The starting design is a 65-residue minibinder directed against renalase from Pseudomonas. All structures and outcomes described here come from a structural model and are plausible but untested predictions.

Target sequence: MTVPIAIIGTGIAGLSAARALQDAGHAVHLFDKSRGSGGRMSSKRSDAVALDMGAQYFTARDRRFVNEVQRWQSNGWAEQWKPQLYNFKSGQLTPSPDEQIRWVGTPRMSAITRALLDDLPVEFGCRITEVFQGTQHWNLLDADGGNHGPFSHVIIATPAPQATALLAAAPKLASAAAGVKMDPTWAIALAFDKPLDTPMEGCFVQDSPLDWLARNRSKPGRDTTLDTWVLHATSAWSKAHLDLPKEAVIEHLHGAFAELLHSAMPAPSFSWRTVGSTRAHRAAMNSACWPTPTWACSSVVTGASPAGWKVPG

Starting binder sequence: MSEDDEKYLKIVLVFDKNGKLPAIVLADIYIDKKGNVVKIIVIDSPDGKETIDIEKYKLKIIYPQ

This is the structural model for those sequences.
């Protein structure tokens, strides 16, 4: 291996590709514009609560991926989540069990990405702004004018909007990335000192500002000191309310949660909010590997190699 | 391949029998109800969409998306 493979982005897709390539004996170099502090809140009370604000769980259908997830499980990085599931529709909350196997990272969703990161060669704080092709190799430019390369292949493992900007040299990939519709999704977390009086641990929600809610302590390995709930708003509600102050978003979604439970709720001890993006389910791509109603920066992961390779039929 | 097969857009690492990496592609992956990958159509092929011979190559499909 004399020419490495470049990977832009250190989300789970970029890290999974890097591990697979390195395990196969290929040199990799990873780039990420920031380290990201993502996983921990800044206050001491926030440190006592591990929260999965984005992807709520994942599923596995491909037998090869099932085997990989089972290896993650045996290493202690993932476990099955078996929540008491409910549906809410037309003012009615009803049990809705199913047979779907759902997986989560343990003790939090980021455990998987942290384990995959391990000792991979990542250049943090390096924002790549351009991917361009030489004769038999690729080069990258960063925001400070630095040139990186040569690379034999480039994997762009950033969310679709960022990926589209990097794909000028690959118009078909740029069109595929631009075709990924990303909708905003408000998410909040509410932590209660006393457990809420409900058997519900997850809920698919209709006819509400809410789309999904999950009880964090029902997931394996989570801290149970507080009764913490993660709530996702619908994309429609989120688009209509992007400009609301954060306190108003929390108040609206907390109120919708109380209405769903038909209960006057105590004020939470802590609340968090964030805005994410979800992939529209009616887009041309159909992704069943990550669950609705997750919010996440969905990664459109694109590989590019020099021209001249054909897939034999 | 039936209409009930599910389609997923994924990065695929394409290894030959010697472990060399002739390609990294973005492809539509079709998975049947039993969890078997039954078809892979490359999106960024110079000749348009082309299938990958699943039996000729060692494939690593990158999950999750």
């Amino acid at each position: 291996m004399t020419v490495p493979i470049a990977i832009i982005g250190t989300g789970i897709a970029g890290l999974s590709a890097a591990r697979a390539l390195q395990d196969a004996g290929h040199a990799v170099h990873l780039f990420d514009k920031s380290r990201g502090s993502g996983g921990r809140m800044s206050s001491k009370r926030s440190d006592a609560v591990a929260l999965d604000m984005g992807a709520q769980y994942f599923t596995a259908r491909d037998r090869r991926f099932v085997n990989e997830v089972q290896r993650w499980q045996s290493n202690g990085w993932a476990e099955q989540w078996k929540p008491q599931l409910y549906n809410f529709k037309s003012g009615q909350l009803t049990p809705s069990p199913d047979e779907q196997i759902r997986w989560v990272g343990t003790p939090r969703m980021s455990a998987i990405t942290r384990a995959l990161l391990d000792d991979l060669p990542v250049e943090f704080g390096c924002r790549i702004t351009e991917v361009f092709q030489g004769t038999q190799h690729w080069n990258l430019l960063d925001a400070d004018g630095g040139n990186h390369g040569p690379f034999s292949h480039v994997i762009i493992a950033t969310p679709a909007p960022q990926a589209t900007a990097l794909l000028a040299a690959a118009p078909k990939l740029a069109s595929a990335a631009a075709g990924v519709k990303m909708d905003p999704t408000w998410a909040i977390a509410l932590a209660f000192d006393k457990p809420l009086d409900t058997p519900m641990e997850g809920c698919f929600v209709q006819d509400s500002p809410l789309d999904w809610l999950a009880r964090n302590r029902s997931k394996p390995g989570r801290d149970t000191t507080l009764d913490t709930w993660v709530l996702h708003a619908t994309s429609a509600w989120s688009k209509a309310h992007l400009d609301l102050p954060k306190e108003a978003v929390i108040e609206h979604l907390h109120g919708a949660f109380a209405e769903l439970l038909h209960s006057a709720m105590p004020a939470p001890s802590f609340s968090w909010r964030t805005v994410g993006s979800t992939r529209a389910h009616r887009a041309a791509m159909n992704s069943a590997c990550w669950p609705t109603p997750t919010w996440a920066c969905s990664s459109v992961v694109t590989g590019a190699s020099p021209a001249g390779w054909k897939v034999p039929g | 391949m039936s209409e009930d097969d599910e389609k997923y857009l994924k990065i695929v690492l394409v290894f030959d029998k010697n472990g060399k990496l002739p390609a990294i592609v973005l492809a539509d992956i079709y998975i049947d109800k039993k969890g078997n990958v039954v078809k892979i159509i490359v999106i960024d092929s110079p000749d348009g969409k082309e299938t990958i011979d699943i039996e000729k190559y060692k494939l690593k499909i990158i999950y999750p998306q």

The binder lays strands and loops across a largely hydrophobic surface. Its L13, F15 and I62 rest on the target helix running through A13, A17, L21 and A24, while its I24 meets target strand residues H153 and I155. Polar contacts cluster around target R61, D62 and R63, and binder K60 forms a salt bridge with target E68.

## Round 1: D32Y

Binder loop residue D32 forms a backbone hydrogen bond with target R61. The predicted consequence of D32Y is that binding holds about level, and the starting design remains the running best.

Y32 finds no steady contact, and the pose shifts. Binder E6 and I31 lose target R61, while binder I43 and P46 gain target W309 and L173, changes that may offset each other.

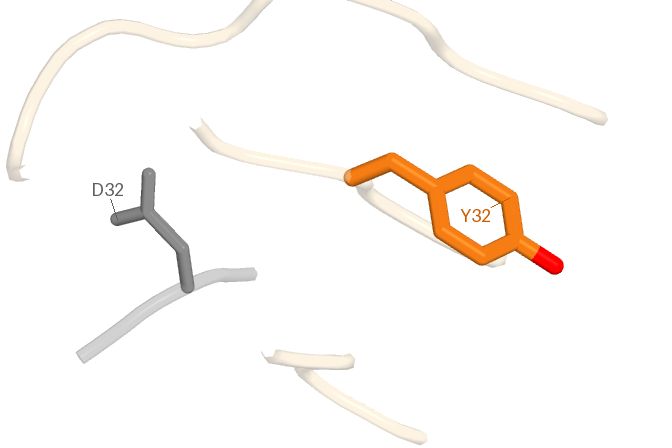
D32Y, with the old binder overlaid on the new pose and no target residue near enough to draw; close-ups show old side chains in gray, new ones in orange and target residues in blue. Only one of the repeated predictions is pictured each time, with dashes for its possible hydrogen bonds; some don't hold up in repeat predictions, and the text doesn't count them.

## Round 2: Y8E+L21M

Binder Y8, in the first strand, lies against target S287, A288 and C289, and binder loop residue L21 against target L21 and H153. Y8E+L21M is expected to impair binding severely and is dropped.

The model cannot place this variant with confidence. Exchanging an aromatic ring for a charge, or branched leucine for flexible methionine, could disrupt packing, but this round cannot separate the two.

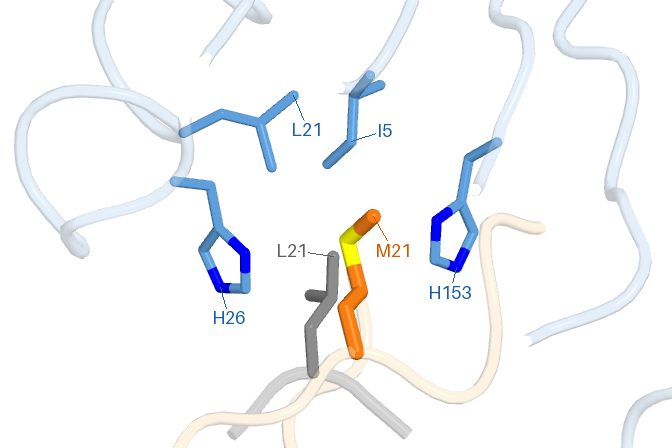
L21M beside target I5, L21, H26 and H153.

## Round 3: D44V+I61K

Binder loop residue D44 contacts target L173, and I61, in the fourth strand, only grazes target D62. Introducing D44V+I61K brings a steep decline in predicted binding, and neither is kept.

No reliable pose emerges. Valine might disturb the loop, or lysine might remove hydrophobic support from the strand; the contacts cannot say.

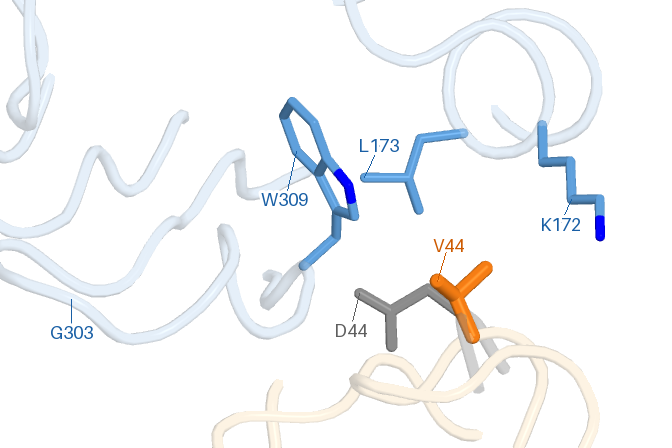
D44V near target K172, L173, G303 and W309.

## Round 4: L13H

Binder L13, in the first strand, packs against target L21. The predicted effect of L13H is much weaker binding, so leucine stays.

The binder no longer settles into a well-defined pose. A polar imidazole presumably suits this nonpolar helix face poorly, since burying it without a hydrogen-bond partner is costly.

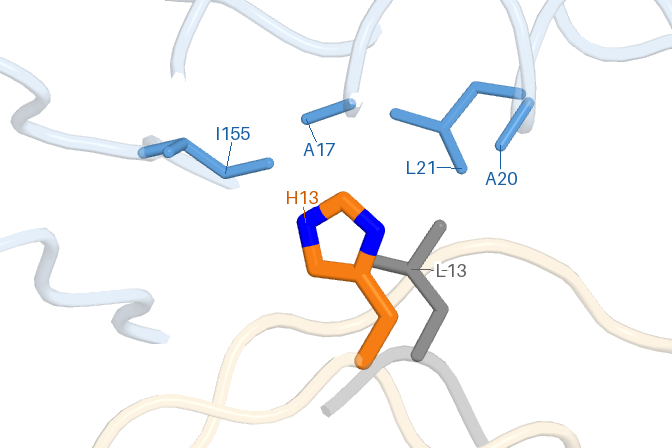
L13H overlaid on the earlier pose, with target A17, A20, L21 and I155.

## Round 5: P64G+Q65I

At the binder's C-terminus, P64 rests on target I12 and W290, and Q65 brushes target A13 and W290. After P64G+Q65I, the binder is predicted to bind more tightly, and this variant becomes the running best.

G64 only skims target I12 and A13, while I65 packs against target I12 and F58. Binder N36 loses its hydrogen bond to target R63. Glycine may free the tail so that isoleucine can reach a hydrophobic patch, though neither substitution is tested alone.

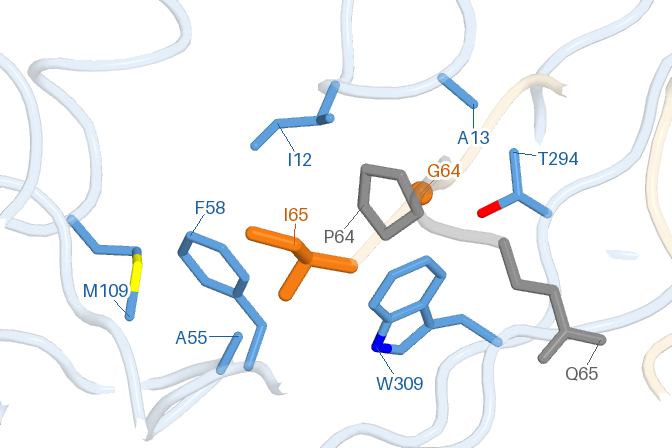
P64G+Q65I, with the old binder overlaid on the new pose, near target residues including I12, A13 and F58.

## Round 6: D4Q+Y63E

Binder loop residue D4 lightly touches target R61. Binder Y63, near the C-terminus, hydrogen-bonds to target D62 and packs against both D62 and F65. For D4Q+Y63E, the prediction is that binding worsens, and the pair is discarded.

Q4 has no lasting contact. E63 still meets target F65 but places a negative charge beside target D62, a plausible source of repulsion. Binder N36 regains target R63, while binder I31, K34 and S45 lose contacts. A contribution from D4Q cannot be excluded.

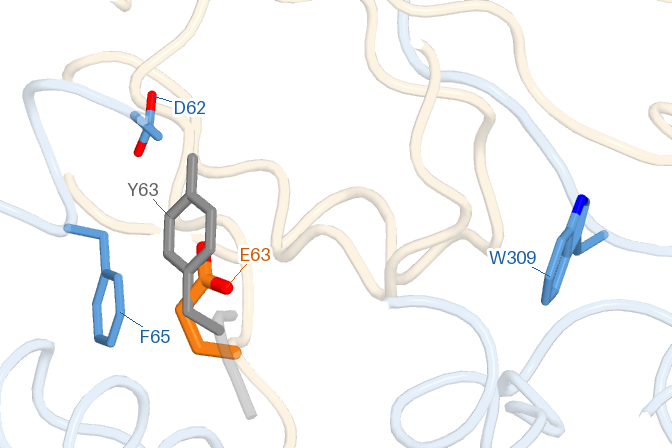
Y63E with target D62, F65 and W309.

## Round 7: L13I

Binder L13 still lies against target L21. L13I gives a computed improvement and is carried into the running best.

I13 reaches both A17 and L21 of the target. Binder P22 gains packing on target I5 and H26 and a backbone hydrogen bond to H153, while binder F15, G19 and L21 each give up a contact. Unlike histidine, isoleucine keeps the site nonpolar, and its β-branched shape suits a strand and may seat the following loop better.

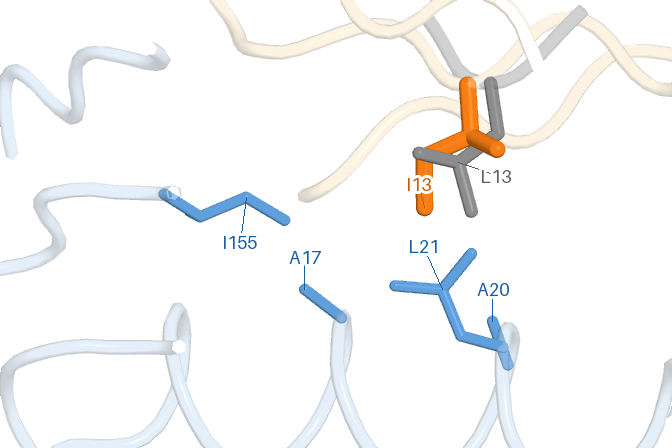
L13I with target A17, A20, L21 and I155.

## Round 8: K20S

Binder loop residue K20 makes only glancing contact with target H26. Introducing K20S produces a large drop in modelled binding, so lysine is retained.

S20 touches target H26 just as lightly. Binder P22 loses target I5, while binder Y8 and I52 gain target N286 and W309. These small changes do not explain so large a loss.

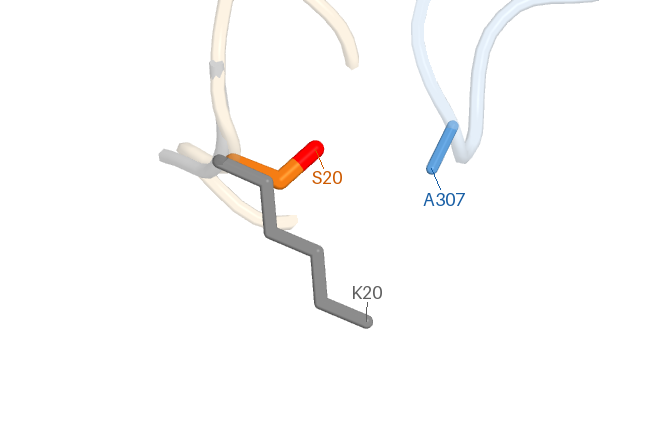
K20S with target A307.

## Round 9: F15L+S45K

In two binder loops, F15 packs against target A24 and S45 forms a backbone hydrogen bond with target K172. F15L+S45K is expected to make binding far weaker and is set aside.

L15 merely brushes target A24 and H26, K45 does the same with target K172 and K310, and binder P22 loses its packing on target I5 and H153. Leucine may be too small to replace the ring, and the new lysine approaches like charges. Either could be responsible.

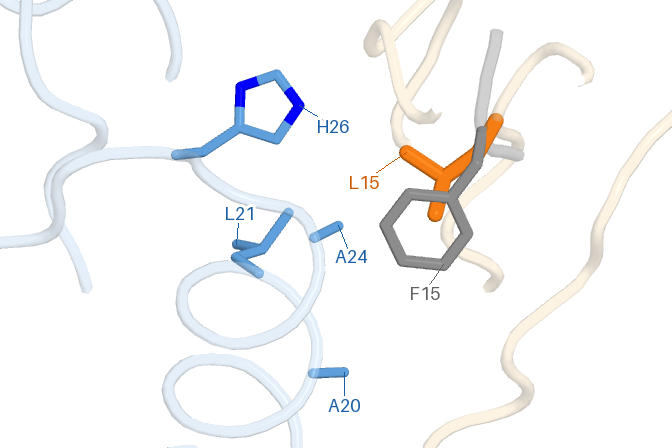
F15L with target A20, L21, A24 and H26.

## Round 10: A23R+K39H

Binder A23, in the second strand, sits against target W309, whereas K39, in the third, has no steady target contact. After A23R+K39H, modelled binding is tighter, and both join the running best.

Neither new side chain engages the target consistently. The pose shifts and binder F15 gains target A20, so the benefit may be indirect and cannot be assigned to either substitution.

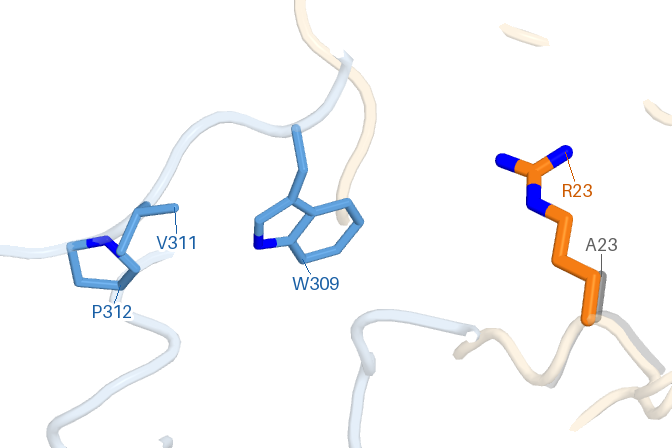
A23R near target W309, V311 and P312.

## Round 11: M1P

The binder's N-terminal M1 makes no sustained target contact. With M1P, predicted binding holds roughly steady, and the running best is unchanged.

P1 also stays clear of the target, consistent with a tolerant terminus. The pose shifts and binder I11 picks up target S298 and V300, without evident benefit.

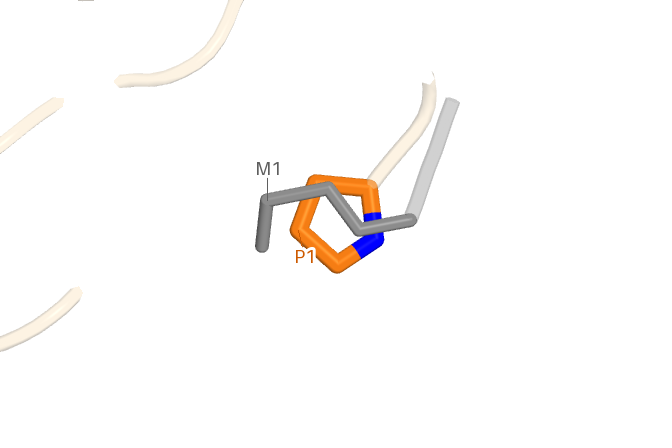
M1P, with no target residue near enough to draw.

## Round 12: I24Y+Y63F

Binder I24, in the second strand, nestles among target I5, L21, H153 and I155, while binder Y63 retains its contacts with target D62 and F65. I24Y+Y63F is predicted to cause a major impairment and is not adopted.

The model finds no dependable pose. Tyrosine may crowd the site that isoleucine fills, and phenylalanine lacks the hydroxyl that presumably bonds to target D62. Their separate effects are unknown.

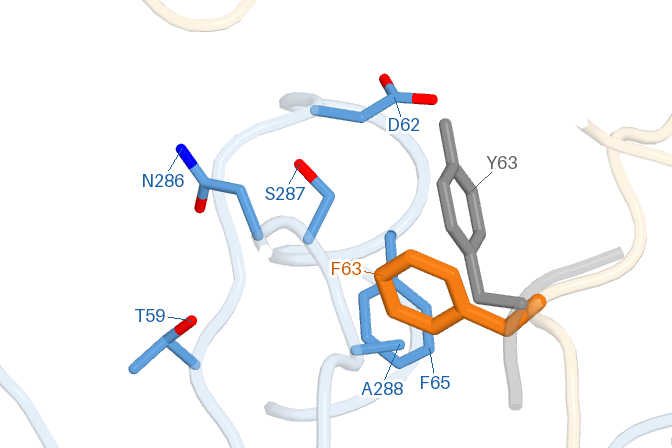
Y63F overlaid on the earlier pose, with target residues including T59, D62 and F65.

## Round 13: Y8E

In the running best, binder Y8 only grazes target R61. Introducing Y8E yields essentially no change in predicted binding, and tyrosine remains.

The pose shifts and E8 holds no steady contact, suggesting that the position is now peripheral. This casts suspicion on L21M in round 2, but Y8 was more engaged then, so the comparison is inconclusive.

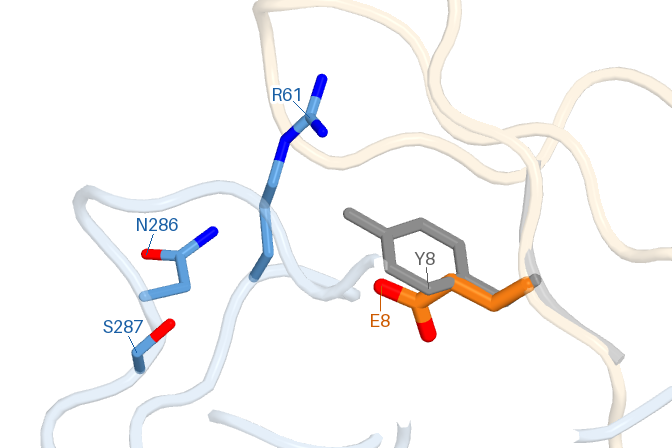
Y8E near target R61, N286 and S287.

## Round 14: K34E+N36D

Binder loop residue K34 forms a backbone hydrogen bond with target R63, which binder N36 touches lightly. K34E+N36D is expected to make binding neither stronger nor weaker, and the running best stands.

E34 preserves the backbone bond, and D36 adds a salt bridge to target R63. Competition from water may leave such a charge pair with little net value.

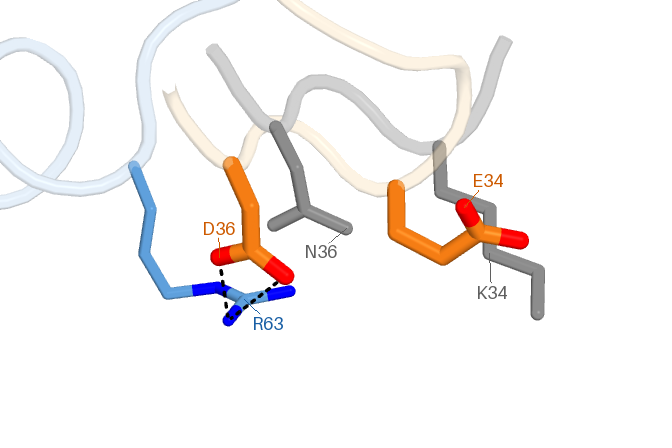
K34E+N36D with target R63.

## The final design and what the target favors

The best design overall is that of round 10, carrying L13I+A23R+K39H+P64G+Q65I. It has a confidently modelled interface and is predicted to bind far better than the starting design.

Final binder sequence: MSEDDEKYLKIVIVFDKNGKLPRIVLADIYIDKKGNVVHIIVIDSPDGKETIDIEKYKLKIIYGI

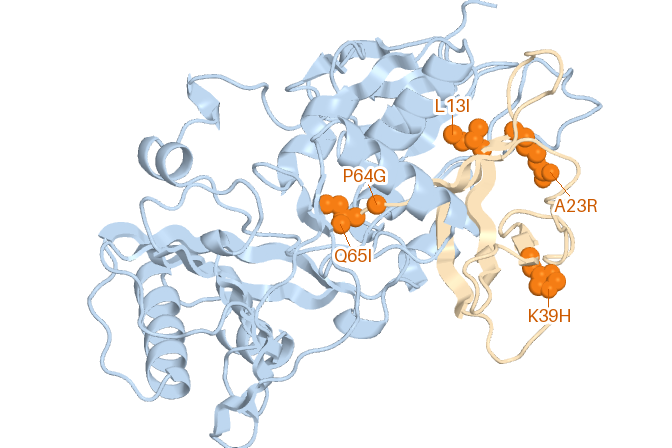
The final complex, with the target in pale blue, the binder in pale orange and side chains that differ from the start as orange spheres.

The predictions favor close nonpolar packing. The clearest preference is at binder position 13, where isoleucine against target A17 and L21 outperforms leucine and histidine fares far worse. The favored design also places aromatic F15 on target A20 and A24, P22 and aliphatic I24 around target I5 and H153, and L9, I11 and L26 on target W295. At the C-terminus, binder I62 covers target A13, S16 and A17, and I65 follows a flexible glycine to reach target I12 and T292.

On the polar side, the predictions favor keeping binder Y63 against target D62 and F65, backbone hydrogen bonds to target R61, R63 and K172, and the salt bridges from binder E6 and K60 to target R61 and E68. An added salt bridge to target R63 brings no evident gain. Binder K20 is best retained, although the reason is unclear. Paired substitutions suggest, less firmly, avoiding extra bulk at binder position 24, a smaller side chain at 15, an acid beside target D62 and a lysine beside target K172.